# A minibinder against a RelE/ParE family toxin

## The starting interface

The starting design was an 85-residue minibinder that laid its first and third helices against a type II toxin-antitoxin system RelE/ParE family toxin from a Hyphomicrobiales bacterium. All structures and effects described here came from computation, not experiment.

Target sequence: MVSVIFSNKSVIDLDLIAGHIALDSPINAVLFIKKMRIHCKNLGQFPESHSIFSEVHPELRFSPHKRYIILYRFEKNEVLIERIIHSAQDILEILSN

Starting design: MSRRERRRSRRRIFRRGFRRYIRRLRRRGADEDELDELEDIVEELLDDDDFLDFEEIDVSKFKLSPELKAALRYLLARPGFFREI

Folding the sequences together gives this model.
């Protein structure tokens, strides 16, 4: 199982999502944090099993989790979580910024 | 970015998100004296060099409403994203 690291942008993504949930339900925000962390850690088991997002960035992959898409890289025997995006958002616009 | 630089950056991100959450609770009418107490608790913990190890803090002993105890439990769970440095 390879090491899984969250980028600063992905930590900000998660923190914003969890904070929004926590305004209505701190309990559900805690569950979101725990389940998402487990899902991301499990990417270290089979890091190459998910689809490549774009031919321009062949190292960039995506993994769906509930209403979210997790964008990550697998390079140098390490998984780097780049972004965590609500699936209703325009992923290409988010990646372009 | 080195491991130490990532820790400093994450402490800033953590503090920014925590203050945003408190501000939003305040706008929703949470008790000002309790919010001040909550802020003091979290700021004291964030000054600790081991701020990523909040797991052993017993929330039940703080003088907060049940609603703000739940908010504190959420705030203390946030480092779960931050532990992989």
């Amino acid at each position: 199982m390879v090491s899984v690291i969250f980028s600063n942008k992905s930590v900000i993504d998660l923190d914003l999502i969890a904070g929004h949930i926590a305004l209505d339900s701190p309990i559900n925000a805690v569950l979101f944090i725990k389940k998402m962390r487990i899902h991301c850690k499990n990417l270290g088991q089979f890091p190459e099993s998910h689809s490549i997002f774009s031919e321009v960035h062949p190292e960039l992959r995506f993994s769906p989790h509930k209403r979210y898409i997790i964008l990550y890289r697998f390079e140098k025997n390490e998984v780097l979580i780049e972004r965590i995006i609500h699936s209703a958002q325009d992923i290409l616009e988010i990646l372009s910024n | 970015m080195s491991r130490r630089e990532r820790r400093r950056s994450r402490r800033r991100i953590f503090r920014r998100g925590f203050r945003r959450y408190i501000r939003r609770l305040r706008r929703r009418g949470a008790d000002e004296d309790e919010l001040d107490e909550l802020e003091d608790i979290v700021e004291e913990l964030l000054d600790d060099d081991d701020f990523l190890d909040f797991e052993e803090i017993d929330v039940s002993k703080f003088k907060l409403s049940p609603e703000l105890k739940a908010a504190l439990r959420y705030l203390l769970a946030r480092p779960g994203f931050f532990r992989e440095i």

On binder helix 1, Arg10 hydrogen-bonded to target Asn8 and the backbone of target Phe6, while Ile13 rested on target Asn8 and Ile12. Binder Tyr21, Arg24 and Arg28 gathered around target Leu23. On helix 3, Tyr74 lay among target Ala18, Ala22, Pro26, Ala29 and Ile33, and binder Arg78 paired with target Asp15. Binder Phe81 covered target Leu14 and Ile33, and binder Phe82 met target Val11.

Each variant was made from, and compared with, the best design so far, called the reference. Residues below belong to the binder unless marked as the target's.

## Helix 3 and the target's nonpolar face

The first variant changed arginine 20 to glutamate, arginine 73 to isoleucine, phenylalanine 81 to asparagine and phenylalanine 82 to leucine. Predicted affinity decreased sharply. Asn81 let go of target Leu14 and Ile33, while Leu82 moved from target Val11 to target Phe6 and Arg37. Losing the ring at 81 was a plausible cause, though not tested alone.

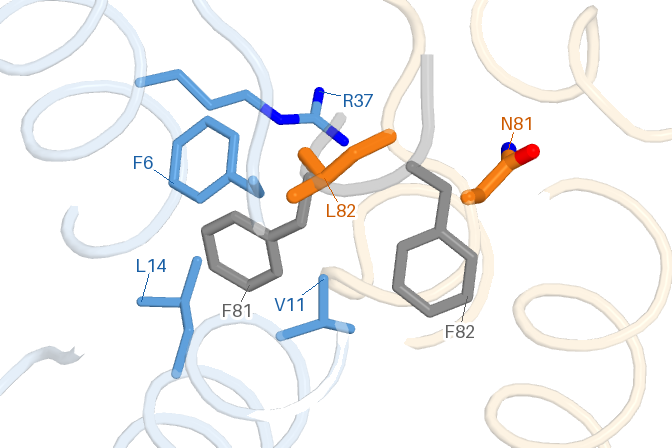
Positions 81 and 82, with the old phenylalanines (gray) overlaid on the new pose of Asn81 and Leu82 (orange), near target Phe6, Val11, Leu14 and Arg37 (blue). Only one of the repeated predictions is pictured each time, with dashes for its possible hydrogen bonds; the text counts only contacts that most of the models share.

With arginine 10 to tyrosine and arginine 78 to alanine, the design scored far below the reference. It could not be placed reliably on the target. Alanine cannot keep the salt bridge to target Asp15, which may have mattered.

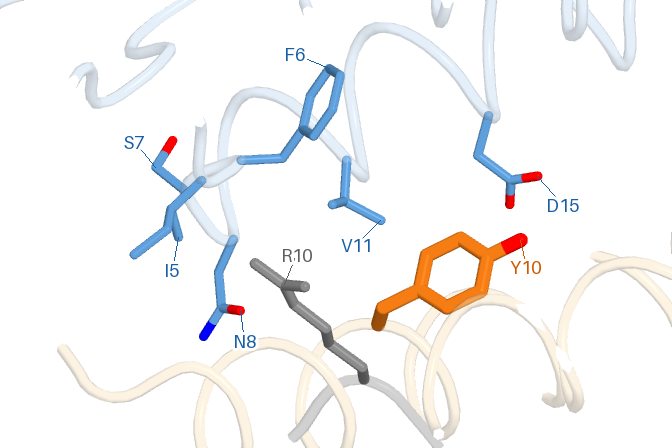
Arginine 10 to tyrosine, overlaid on the earlier pose near target Phe6, Asn8 and Val11.

Arginine 24 to glutamine with glutamate 84 to aspartate came out ahead in the prediction and became the reference. Gln24 still leaned on target Leu23, and the shorter acid grazed target Arg37 instead of target Val4 and Ile5. Ile85 gained contact with target Phe6, while Ser9 lost its hydrogen bond to target Asn8. A better-seated tail may explain the gain.

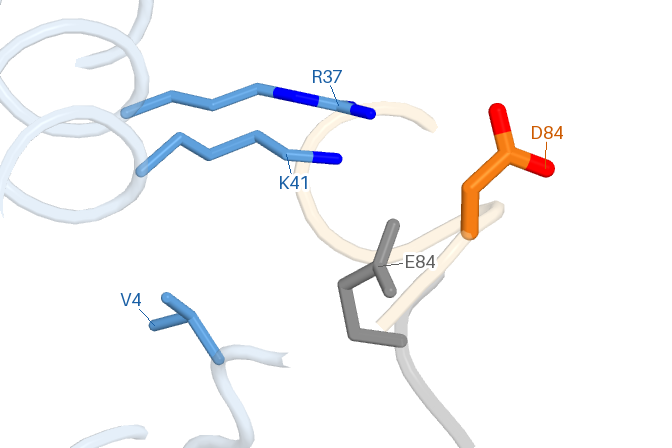
Glutamate 84 to aspartate, with target Val4, Arg37 and Lys41.

Arginine 20 to lysine, alanine 70 to lysine, arginine 73 to alanine and isoleucine 85 to valine were together predicted to diminish binding. Lys70 added contact with target Ile27, and Ala73 lost a faint touch on target Val30. Val85 left target Phe6 but reached target Lys41 and hydrogen-bonded to the backbone of target Val4. These mixed changes gave no clear explanation.

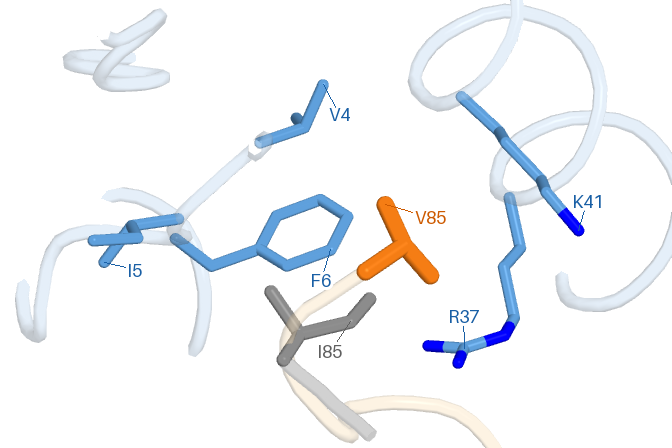
Isoleucine 85 to valine, with target Val4, Phe6 and Lys41.

A variant combining isoleucine 13 to methionine, alanine 77 to glutamate, phenylalanine 81 to aspartate and phenylalanine 82 to leucine fell far behind in the prediction. No dependable pose emerged. Burying a charge is costly, so aspartate probably suited target Leu14 and Ile33 poorly.

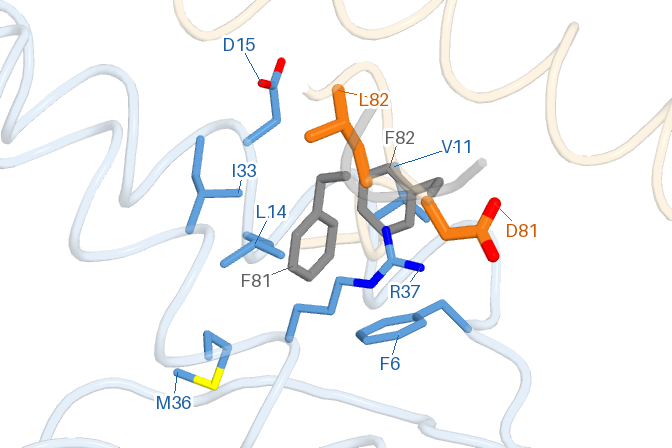
Phenylalanines 81 and 82 to aspartate and leucine, overlaid on the earlier pose near target Val11, Leu14 and Ile33.

## Helix 1 and its partners on helix 3

Predicted affinity dropped steeply with glycine 17 to aspartate and glutamine 24 to arginine. Arg24 stayed on target Leu23, but Arg10 lost its bond to target Phe6, and Ile13 left target Asn8 and Ile12. Gly17 had sat near target Asp15, so repulsion between acids may have disturbed the helix.

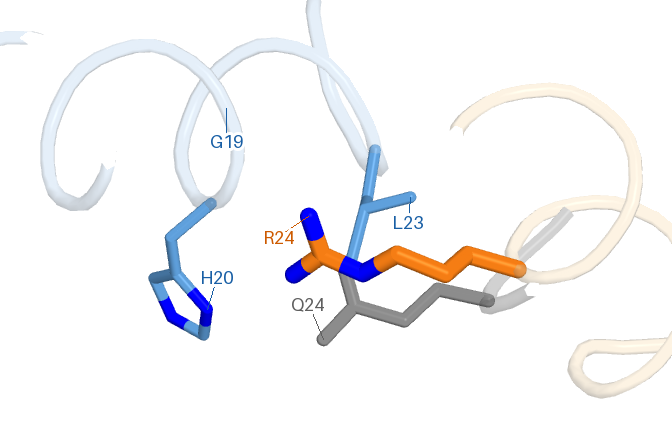
Glutamine 24 to arginine, with target Gly19, His20 and Leu23.

Tyrosine 21 to serine, arginine 78 to tyrosine, phenylalanine 81 to glutamate and phenylalanine 82 to methionine together scored far below the reference. The binder's placement was uncertain. It had given up the ring against target Ala22 and Leu23, the charge facing target Asp15 and the ring over target Leu14, any of which could have contributed.

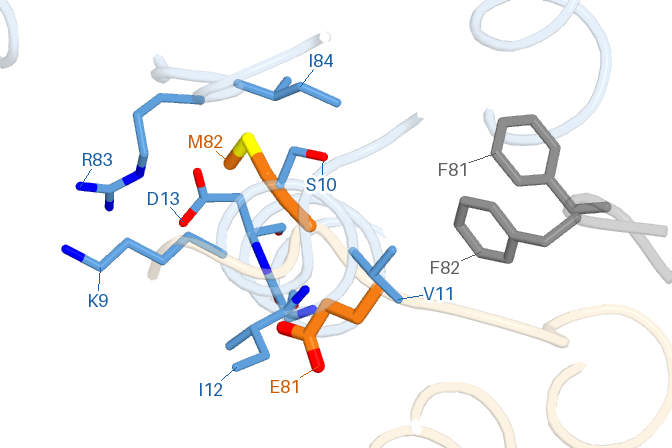
Phenylalanines 81 and 82 to glutamate and methionine, overlaid on the earlier pose with target Lys9, Val11, Ile12 and Leu16.

Pairing arginine 28 to leucine with phenylalanine 82 to methionine was predicted to diminish binding greatly. The complex could not be modelled with confidence. Arg28 had bonded to the backbone of target Leu23 and paired with target Asp24. A leucine side chain can do neither, which may account for the loss.

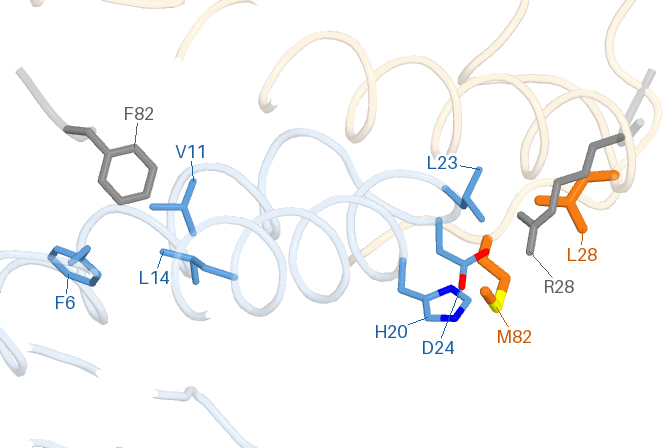
Arginine 28 to leucine and phenylalanine 82 to methionine, overlaid on the earlier pose near target Val11, Leu14, Leu23 and Asp24.

Next came arginine 10 to leucine, arginine 28 to valine, phenylalanine 81 to aspartate and aspartate 84 to glutamate, with a large decrease in predicted affinity. There was no reliable pose to inspect. Removing the partner of target Asp24 and bringing an acid to the nonpolar face were both likely liabilities.

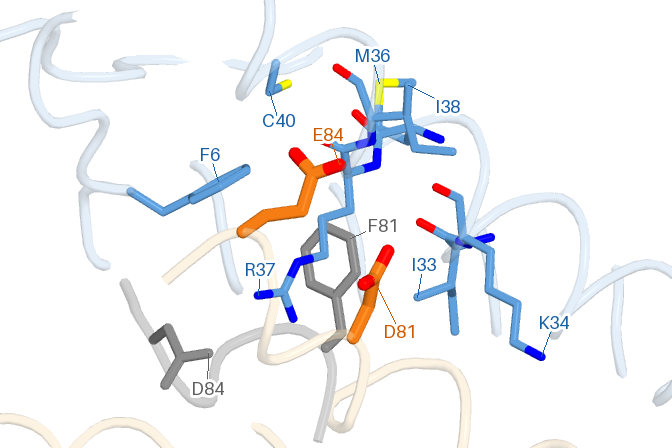
Phenylalanine 81 to aspartate and aspartate 84 to glutamate, overlaid on the earlier pose near target Phe6, Ile33 and Arg37.

Isoleucine 13 to valine with phenylalanine 81 to glutamine came out far behind in the prediction. Its placement was also doubtful. Valine offered less bulk to target Val11 and Ile12, and polar glutamine was probably a poor substitute for the ring, even without a charge.

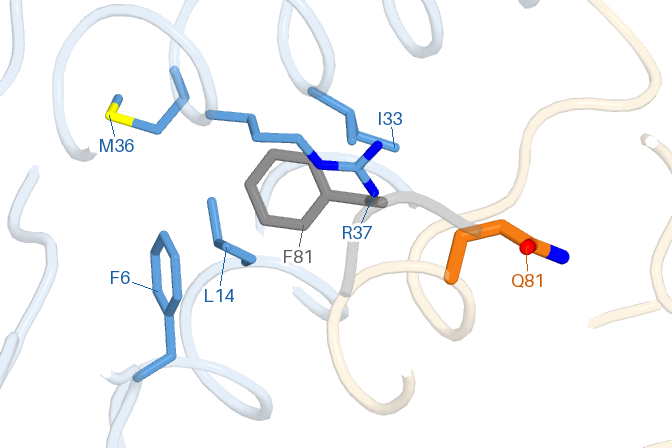
Phenylalanine 81 to glutamine, with target Phe6, Leu14 and Ile33.

Changing isoleucine 13 to histidine and tyrosine 21 to leucine decreased predicted affinity greatly. The binder shifted, and His13 hydrogen-bonded to target Asp15 instead of covering target Asn8, Val11 and Ile12. Leu21 only brushed target Ala22, losing tyrosine's bond to that backbone. The new polar contact apparently did not make up for these losses.

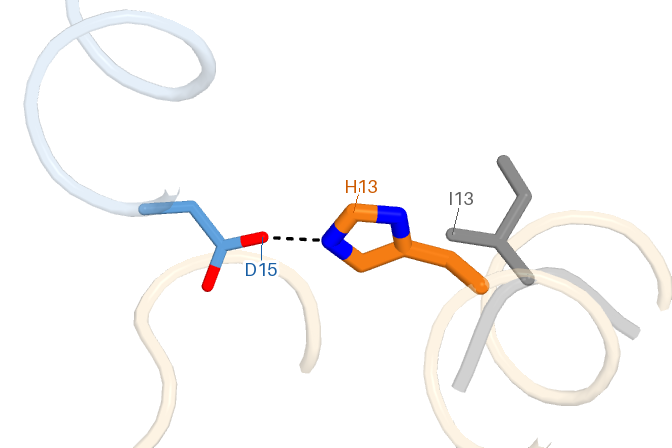
Isoleucine 13 to histidine beside target Asp15, with the old binder overlaid on the new pose.

The variant carrying isoleucine 13 to glutamate, tyrosine 21 to arginine, tyrosine 74 to phenylalanine and isoleucine 85 to glutamine scored far below the reference. It yielded no trustworthy pose. Phe74 lacked the hydroxyl for bonding to the backbone of target Gly19, but the other mutations put polar groups at packing sites, so the causes could not be separated.

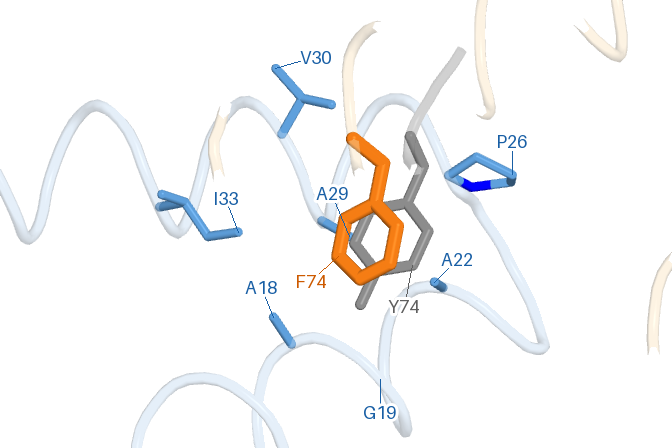
Tyrosine 74 to phenylalanine, with target Ala18, Gly19, Ala22 and Ile33.

## The tail and the edges of the site

Glutamine 24 to arginine with aspartate 84 to glutamine came out behind in the prediction. Arg24 kept contact with target Leu23, while Gln84 lost the light touch on target Arg37. The binder shifted, breaking Arg10's bond to target Phe6 and lifting Ile13 off target Asn8 and Ile12. An acid near target Arg37 may have helped hold the pose.

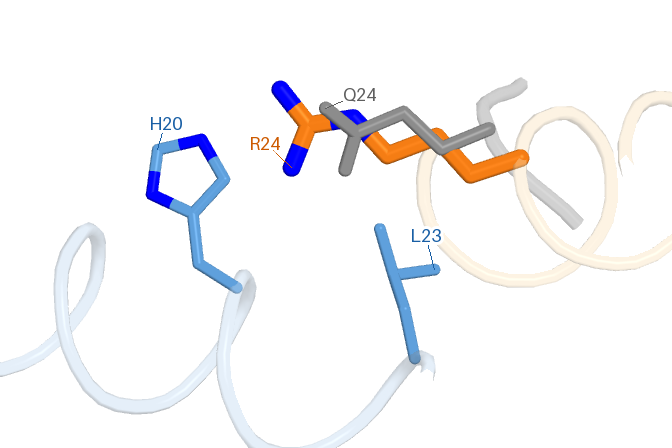
Glutamine 24 to arginine, with target His20 and Leu23.

Arginine 10 to tyrosine, glutamine 24 to arginine, proline 79 to leucine and phenylalanine 82 to methionine were together predicted to boost binding, and this variant became the reference. Tyr10 kept the bond to the backbone of target Phe6 and the contact with target Val11, and now also packed against target Phe6. Arg6 reached target Ile5, and Arg78 settled against target Asp15 and Ile33. Neither Leu79 nor Met82 made lasting contact. The added packing may explain the gain, though no mutation was isolated. Since Tyr10, Arg24 and Met82 were tolerated here, their earlier partners Ala78, Asp17, Gln84 and Leu28 became the likelier causes of those losses.

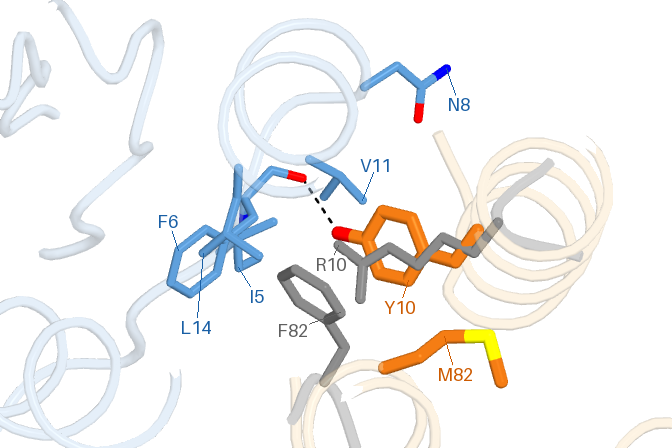
Arginine 10 to tyrosine and phenylalanine 82 to methionine, with target Phe6, Val11 and Leu14.

Serine 9 to threonine, arginine 73 to leucine, alanine 77 to proline and isoleucine 85 to methionine brought a steep decrease in predicted affinity. The pose was unresolved. Ala77 had sat against target Val30, and proline there may have distorted helix 3.

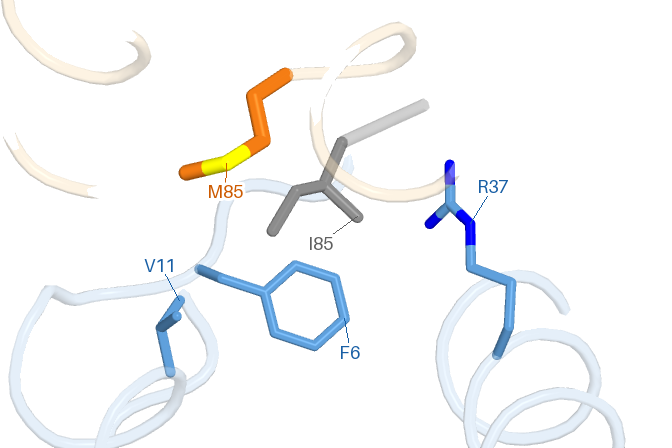
Isoleucine 85 to methionine, overlaid on the earlier pose near target Phe6, Val11 and Arg37.

With arginine 24 to glutamate, arginine 78 to threonine, phenylalanine 81 to tryptophan and isoleucine 85 to valine, the design scored far below the reference. It adopted a different pose. Glu24 left target Leu23, Thr78 met target Phe53, and Trp81 lay on a patch including target Phe53, Tyr68 and Ile69. Losing the salt bridge to target Asp15 and enlarging the ring may both have disfavored the original site.

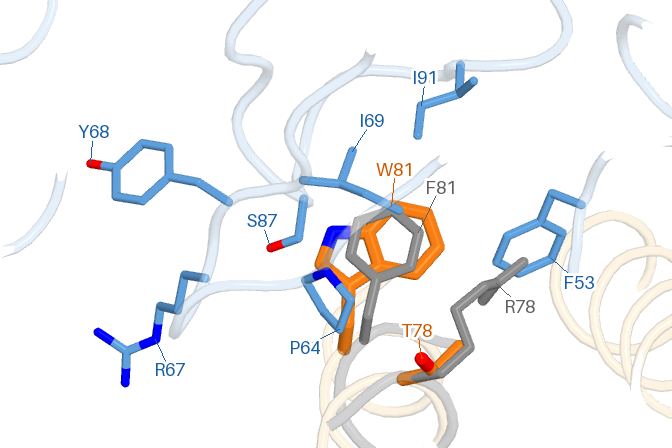
Phenylalanine 81 to tryptophan and arginine 78 to threonine near target Phe53, Tyr68 and Ile69, with the old binder overlaid on the new pose.

## The whole interface

The best design differed from the start by arginine 10 to tyrosine, proline 79 to leucine, phenylalanine 82 to methionine and glutamate 84 to aspartate. It scored far above the starting design. Its confidently predicted interface included salt bridges from Arg20 to target Asp15 and from Asp84 to target Arg37.

Final design: MSRRERRRSYRRIFRRGFRRYIRRLRRRGADEDELDELEDIVEELLDDDDFLDFEEIDVSKFKLSPELKAALRYLLARLGFMRDI

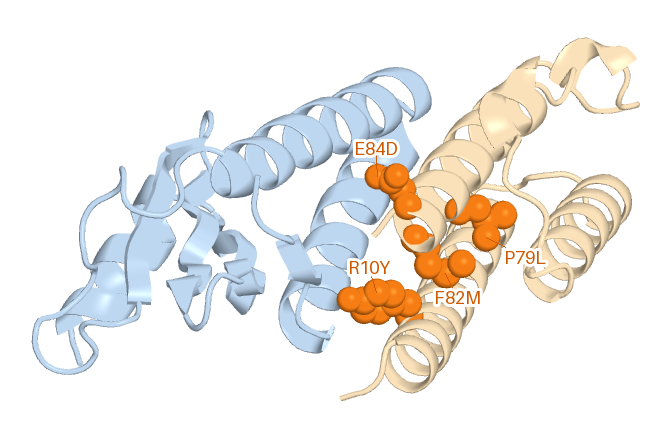
The final complex, with the target pale blue, the binder pale orange and side chains that differ from the start as orange spheres.

The predictions favored nonpolar packing by Phe81 over target Phe6, Leu14 and Ile33, by Ile13 against target Val11 and Ile12, and by Ile85 on target Phe6. Tyrosines at 10, 21 and 74 suited the site by both packing and hydrogen-bonding to target backbone. Around them, the favored charges were Arg28 for target Asp24, Arg20 and Arg78 for target Asp15, and Asp84 for target Arg37. Positions 24, 79 and 82 allowed some variation.

Because mutations always came in groups, the warnings remain inferences. The predictions argued against polar or oversized residues at 81, replacing Ile13 or Tyr21, removing the arginines at 28 or 78, an acid at 17 and a proline at 77.